# Side-chain swaps in a nanobody against a copper chaperone

The target is a Bacteroidota copper chaperone, or possibly one domain of it: MKSILILAALFATATATQAQIKNAETATVKVNGNCGMCETTIEKAGSKAKISKTDWNSETGMAVITFDAKKTSLDEVLKRIALSGYDNVNYTAPTAVYDKLHGCCKYDRVKSETAKPVDAPL

The starting binder is a 125-residue nanobody: DVQLVESGGGLVQPGGSLRLSCAASGRTVSRYAMGWFRQAPGKEREFVVAINADGYTEDAVSLEGRFTISRDNAKNTVYLQINSLRPEDTAVYYCASQNLDYLVNIDRPSAWDYWGQGTLVTVSS

Modelled complex:
């Protein structure tokens, strides 16, 4: 018996969210992170009931984000992920938030030519 | 002007393999999402496989991993490798590109901004 099959079944349950999101658009984008604790935080930050769902894969570093394009945007979801401490294709996290991540979650921050610091409201 | 030109289609036997090419001009294939679609007679265009600028690939789950995308940046060309060909793979195969470096709505033809003319693959019997 292979434990891999059990993990595949768990991933199948994570894909049910598309039926709950109206006007759905889907994007697959890079989100930096290392481990299962990163996955929980990233997915929580990128998911909002009936509005967006984020499924992040720690092995590829890719997040599949589904969102209601009439209520939000990919950009808004990525900002929430960055504010939770996780650099992504469009935004870099505030360093103070990154510094407070758990040790296994302190991914190596790779310079990005296209990502910009997430703006903090004043 | 972006142009995508497919080649490599033809008649093949069931169980065979084929590699299609998509030569691009007016766009650097390593900077944009690239993909393959197909259209069987009387059917809608259907997503096959895509690659983002970073080299991450996604394929249609229904195709069971028989379709692989790759690219040659020096030749500005994207490839589709088709293995274990079946009669239901008979279709016109289209190369396409999105205006983005990541993948968005890849299963929807309307999300793809540029298209090639297509190349016909016929699997006998």
């Amino acid at each position: 018996m292979k434990s891999i099959l059990i993990l595949a079944a768990l991933f199948a349950t994570a894909t049910a969210t598309q039926a709950q999101i109206k006007n759905a658009e889907t994007a697959t984008v890079k989100v930096n992170g290392n481990c299962g604790m990163c996955e929980t935080t990233i997915e929580k930050a990128g998911s909002k009931a009936k509005i967006s769902k984020t499924d992040w894969n720690s092995e590829t570093g890719m997040a599949v984000i589904t969102f209601d394009a009439k209520k939000t945007s990919l950009d808004e979801v990525l900002k929430r992920i960055a504010l939770s401490g996780y650099d992504n294709v469009n935004y870099t996290a505030p360093t103070a938030v990154y510094d407070k991540l758990h040790g296994c979650c302190k991914y190596d921050r790779v310079k990005s030519e296209t990502a910009k610091p997430v703006d903090a409201p004043l | 002007d972006v142009q995508l030109v497919e080649s490599g289609g033809g008649l093949v036997q069931p169980g065979g393999s084929l590699r299609l090419s998509c030569a691009a001009s007016g766009r650097t294939v390593s900077r944009y999402a690239m993909g393959w679609f197909r259209q069987a007679p009387g059917k809608e265009r259907e997503f096959v496989v895509a690659i983002n600028a970073d080299g991450y690939t996604e394929d249609a789950v229904s195709l069971e991993g028989r379709f692989t995308i790759s690219r040659d940046n020096a030749k500005n060309t994207v490839y589709l490798q088709i293995n274990s060909l079946r009669p239901e793979d008979t279709a016109v195969y289209y190369c396409a590109s999105q205006n983005l470096d990541y993948l968005v709505n890849i299963d929807r033809p309307s999300a793809w901004d540029y298209w090639g003319q297509g190349t016909l693959v016929t699997v006998s019997s």

The site centers on target strand residues A24 to K30, together with M62 and F67 (also in strands), helical L74, and loop residues T60, V89 and N90. The binder reaches it with two loops: CDR3 pairs backbone to backbone with target T26 and T28, while CDR2 rests on target T28, T60 and M62. Numbering runs sequentially along each chain, not by an antibody scheme.

All structures and binding effects here are computed, and would take experiments to confirm. Each mutant is built from the best design so far, called the template.

## R108P

Binder R108, in CDR3, hydrogen-bonds to the backbone of target A24.

Q: How does R108P fare against the template?

A: It is predicted to fare far worse, with no reliable bound pose. Proline cannot donate that hydrogen bond, and its ring may also distort the loop.

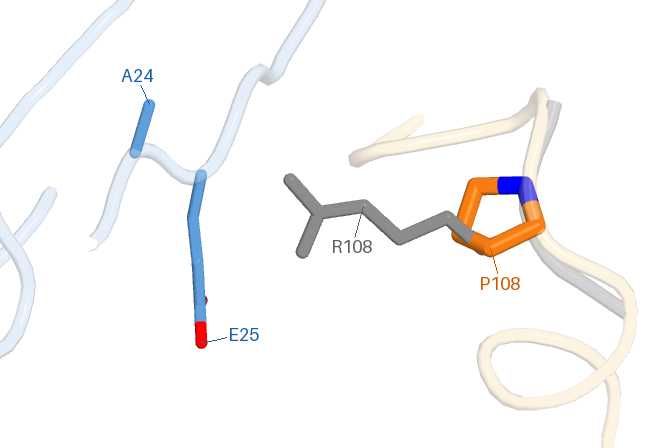
R108P overlaid on the template's pose near target A24 and E25, with the old side chain gray, the new one orange and target residues blue. The close-ups each come from a single predicted structure, whose polar contacts are dashed; the description keeps to bonds found in a majority of the models.

## R108L

This swap replaces the same arginine, the partner of target A24, with leucine.

Q: Were the binder to carry R108L, how would it compare?

A: Likely far worse. No convincing complex emerges. Leucine is easier on a backbone than proline, so the shared problem is probably losing arginine's long, polar side chain. R108 stays.

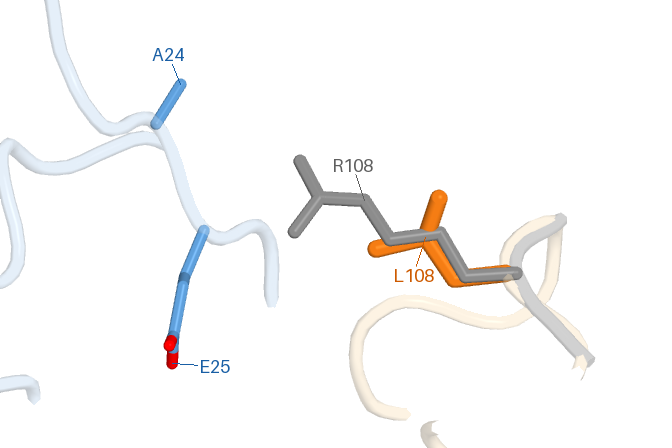
R108L overlaid near target A24 and E25.

## L100R

Binder L100, in CDR3, makes no lasting contact with the target.

Q: Does L100R reduce binding?

A: No, predicted binding increases, and R100 joins the template. Arginine makes no lasting contact either, so the contacts don't explain the gain.

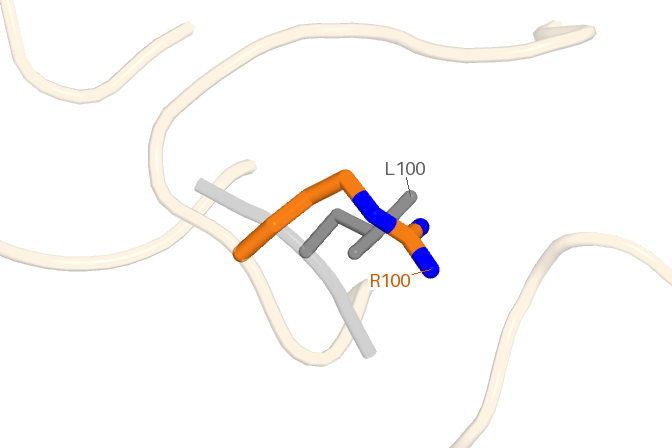
L100R, with no target residue close enough to draw.

## L103F

Binder L103, in CDR3, shares a backbone hydrogen bond with target T28.

Q: What is the expected effect of L103F?

A: It is expected to enhance binding, and F103 is kept. Phenylalanine retains the backbone bond and also lies against T28, while binder E58 loses its hydrogen bond to that threonine. The ring's broad face plausibly more than repays the loss.

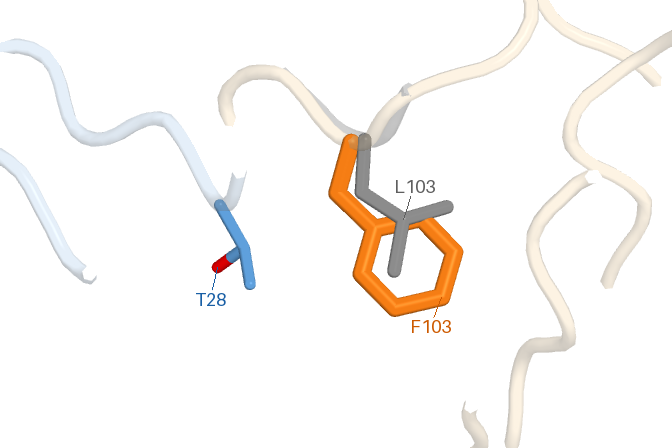
L103F beside target T28.

## D101A and N105T

In CDR3, binder D101 grazes target V89. Binder N105 rests against target E25 and hydrogen-bonds to the target's T26 backbone through both its own backbone and its side chain.

Q: How does the D101A, N105T mutant fare?

A: Far worse in the model, which cannot place it with confidence. Threonine may be too short to replace asparagine's side-chain bond, though either swap could be responsible.

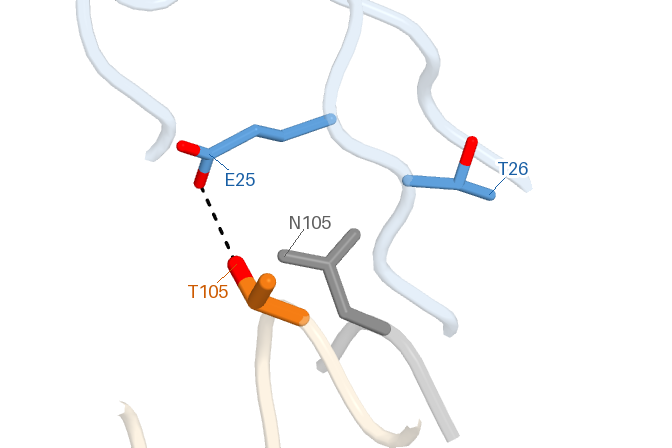
N105T beside target E25 and T26.

## Y102N

Binder Y102, in CDR3, nestles against target V29, L74 and V89.

Q: How would a binder carrying Y102N compare?

A: Likely far worse than the template. It finds no dependable pose, presumably because a small polar amide cannot cover this hydrophobic patch as an aromatic ring does.

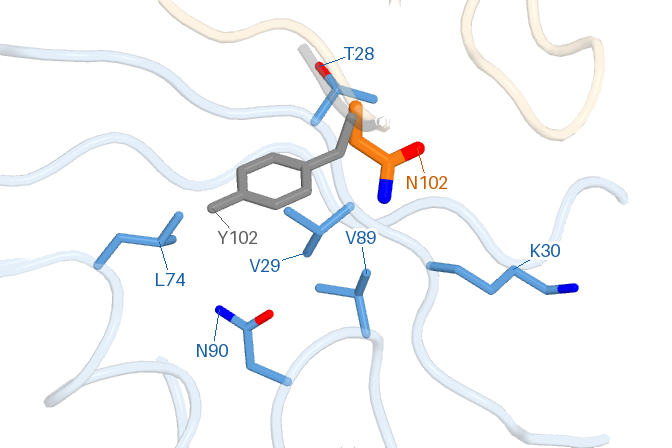
Y102N overlaid among target residues including V29, L74 and V89.

## D54E and N105D

Binder D54, in CDR2, touches target M62, while binder N105 engages target E25 and T26.

Q: Do D54E and N105D together reduce binding?

A: Yes, predicted binding falls sharply. Both positions keep their contacts and binder V104 now meets target E25, but binder R108 loses its bond to target A24. A negative charge beside E25 may be repelled, although the swaps aren't tested separately.

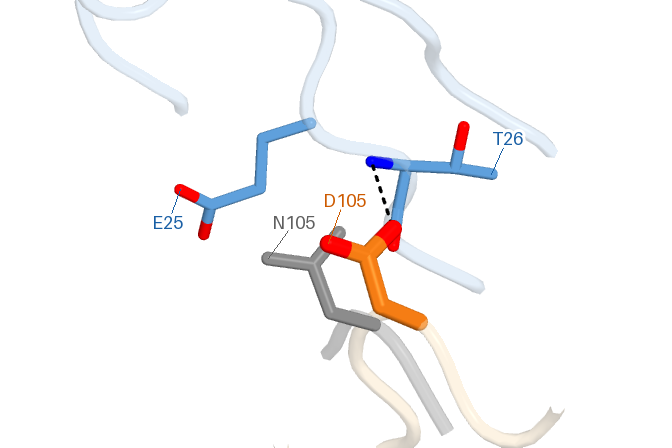
N105D beside target E25 and T26.

## F103S

Binder F103 both pairs with the backbone of target T28 and leans on that residue.

Q: What should we expect from F103S?

A: Greatly diminished predicted binding, with no well-defined pose. Serine could make the same backbone bond in principle, which suggests that side-chain bulk helps hold the pairing together.

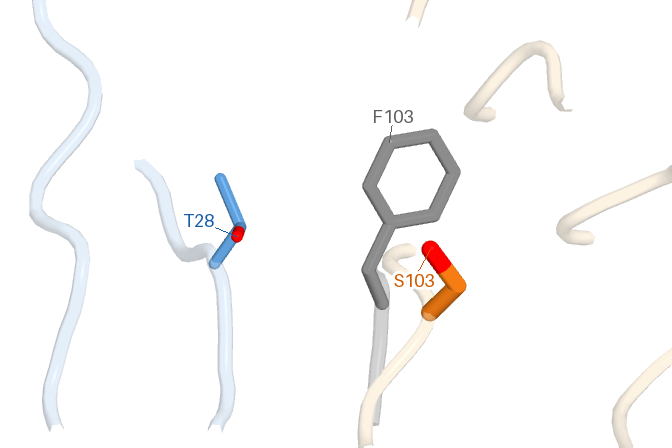
F103S overlaid near target T28.

## F103N

Here asparagine replaces the same binder ring over target T28.

Q: How does F103N fare against the template?

A: It is computed to fare far worse, and its placement is uncertain. Asparagine is larger than serine but still polar. Since phenylalanine also beats leucine, the position seems to favor a large nonpolar surface.

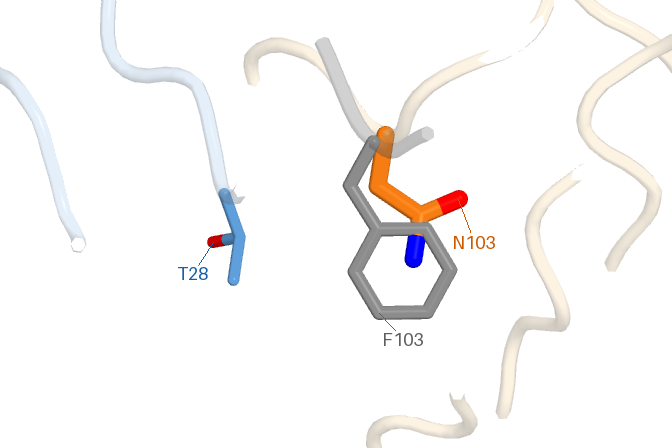
F103N beside target T28.

## D101G

Binder D101 only brushes target V89.

Q: Were the binder to carry D101G, how would it do?

A: Likely better, so G101 enters the template. Glycine has no persistent target contact to account for this. It may let CDR3 bend more comfortably, or help by removing a charge near a hydrophobic patch.

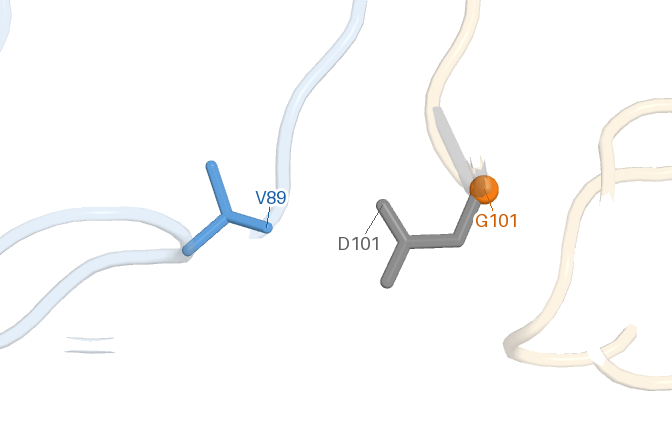
D101G near target V89.

## N105V

Binder N105 sits against target E25 and bonds to the backbone of target T26.

Q: Does N105V reduce binding?

A: Yes, the predicted loss is large, and no trustworthy pose remains. This lone swap points directly at position 105. Valine's side chain cannot hydrogen-bond, so losing the amide's grip on T26 is a likely cause.

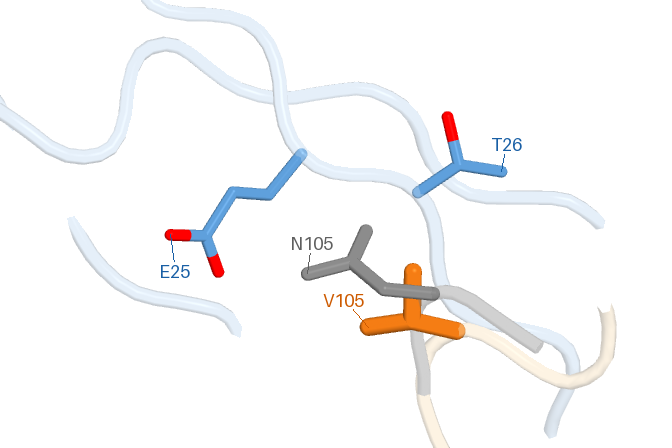
N105V beside target E25 and T26.

## Y102I and N105K

Binder Y102 covers target V29, L74 and V89, and binder N105 holds target E25 and T26.

Q: What is the expected effect of Y102I with N105K?

A: Binding is expected to drop steeply. The model settles on no clear complex, even though isoleucine is hydrophobic and lysine could attract E25. Shape may matter at both positions, but their effects can't be separated.

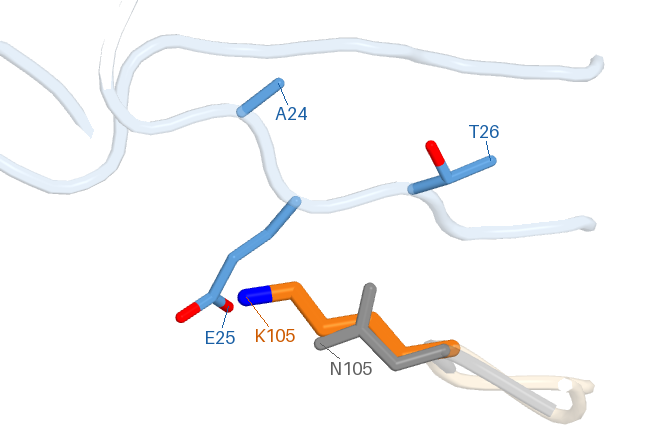
N105K overlaid near target A24, E25 and T26.

## D54N and F103L

Binder D54 contacts target M62, and binder F103 lies over target T28.

Q: How does the D54N, F103L mutant fare?

A: Far worse, by prediction. N54 still touches M62. L103 keeps the backbone bond but gives up the packing on T28, and binder E58 regains its hydrogen bond there. Undoing the earlier phenylalanine gain probably hurts, though D54N may contribute.

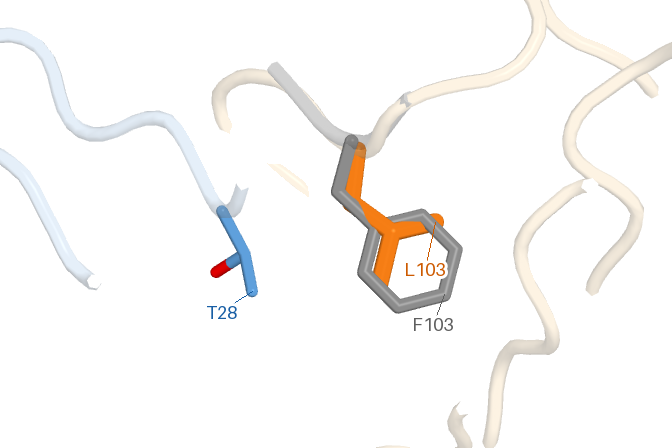
F103L beside target T28.

## Y56I

Binder Y56, in CDR2, spans target T28, T60 and M62.

Q: With Y56I, how would the binder compare?

A: Likely far worse than the template. Isoleucine reaches only M62, suggesting that it takes tyrosine's long, flat side chain to bridge to the threonines.

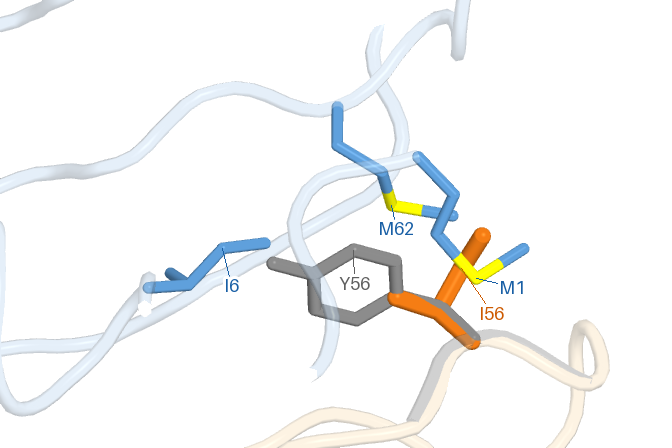
Y56I near target M1, I6 and M62, with the template laid onto the mutant's pose.

## D54G and N105D

Binder D54 meets target M62, while binder N105 lies along target E25 and T26.

Q: Do D54G and N105D reduce binding?

A: Yes, modelled binding is much weaker, with no credible pose. Both mutants carrying N105D do badly, consistent with repulsion from E25, but glycine also removes the side chain next to M62.

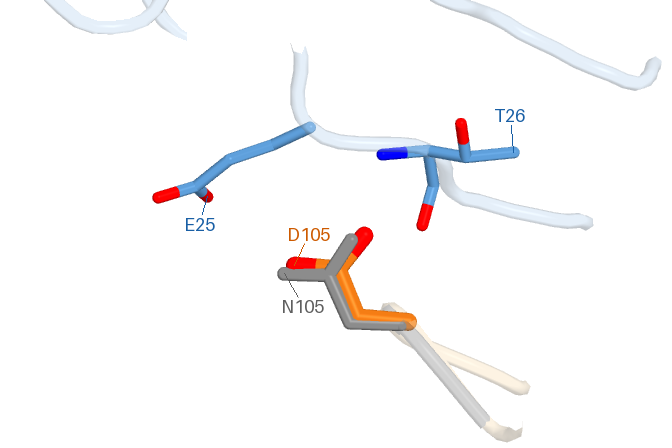
N105D overlaid near target E25 and T26.

## D54E and V104Y

Binder D54 touches target M62, and binder V104, in CDR3, just skims target T26 and A27.

Q: What should we expect from D54E with V104Y?

A: Enhanced predicted binding, and both swaps are kept. E54 reaches target K30 as well as M62, plausibly helped by its extra length and lysine's opposite charge. Y104 hydrogen-bonds to target E25 and settles against target F67 and L74, a setting that suits a hydroxyl-tipped ring. Neither swap can be credited alone.

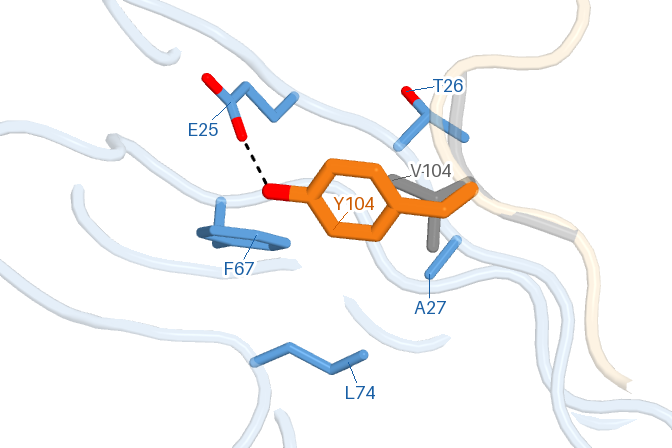
V104Y among target E25, T26, A27, F67 and L74.

## The design with D54E, L100R, D101G, L103F and V104Y

The best design overall is: DVQLVESGGGLVQPGGSLRLSCAASGRTVSRYAMGWFRQAPGKEREFVVAINAEGYTEDAVSLEGRFTISRDNAKNTVYLQINSLRPEDTAVYYCASQNRGYFYNIDRPSAWDYWGQGTLVTVSS

It is predicted to bind far better than the starting nanobody, with a confidently modelled interface.

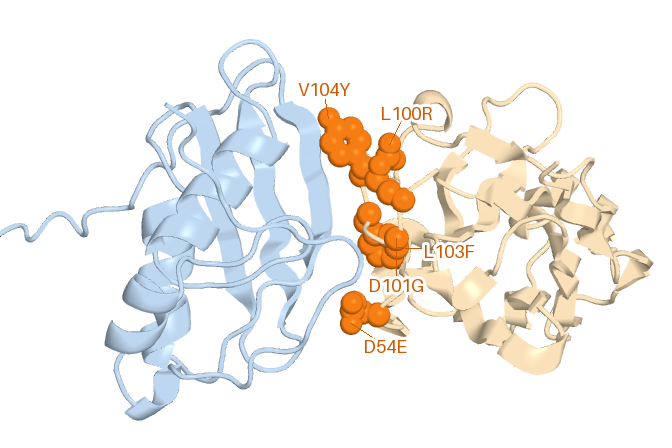
The final complex, with the target pale blue, the binder pale orange and side chains changed from the start as orange spheres.

## What this target wants

The predictions favor a CDR3 that pairs with the target's strand, binder 103 with T28 and binder 105 with T26. Aromatic side chains surround that pairing: binder Y102 on target V29, L74 and V89, binder F103 on target T28, and CDR2's Y56 across target T28, T60 and M62. Binder Y104 and E54, favored as a pair, extend the interface to target F67 and K30.

They also favor keeping binder N105 and R108, whose side chains hydrogen-bond to the target's backbone. Arginine at binder 100 and glycine at 101 help without steady contact.

The binder changes they discourage are small polar residues at 102 or 103, isoleucine at 56, and nonpolar replacements at 105 or 108. Threonine or a charge at 105 also looks risky, though that evidence comes only from double swaps.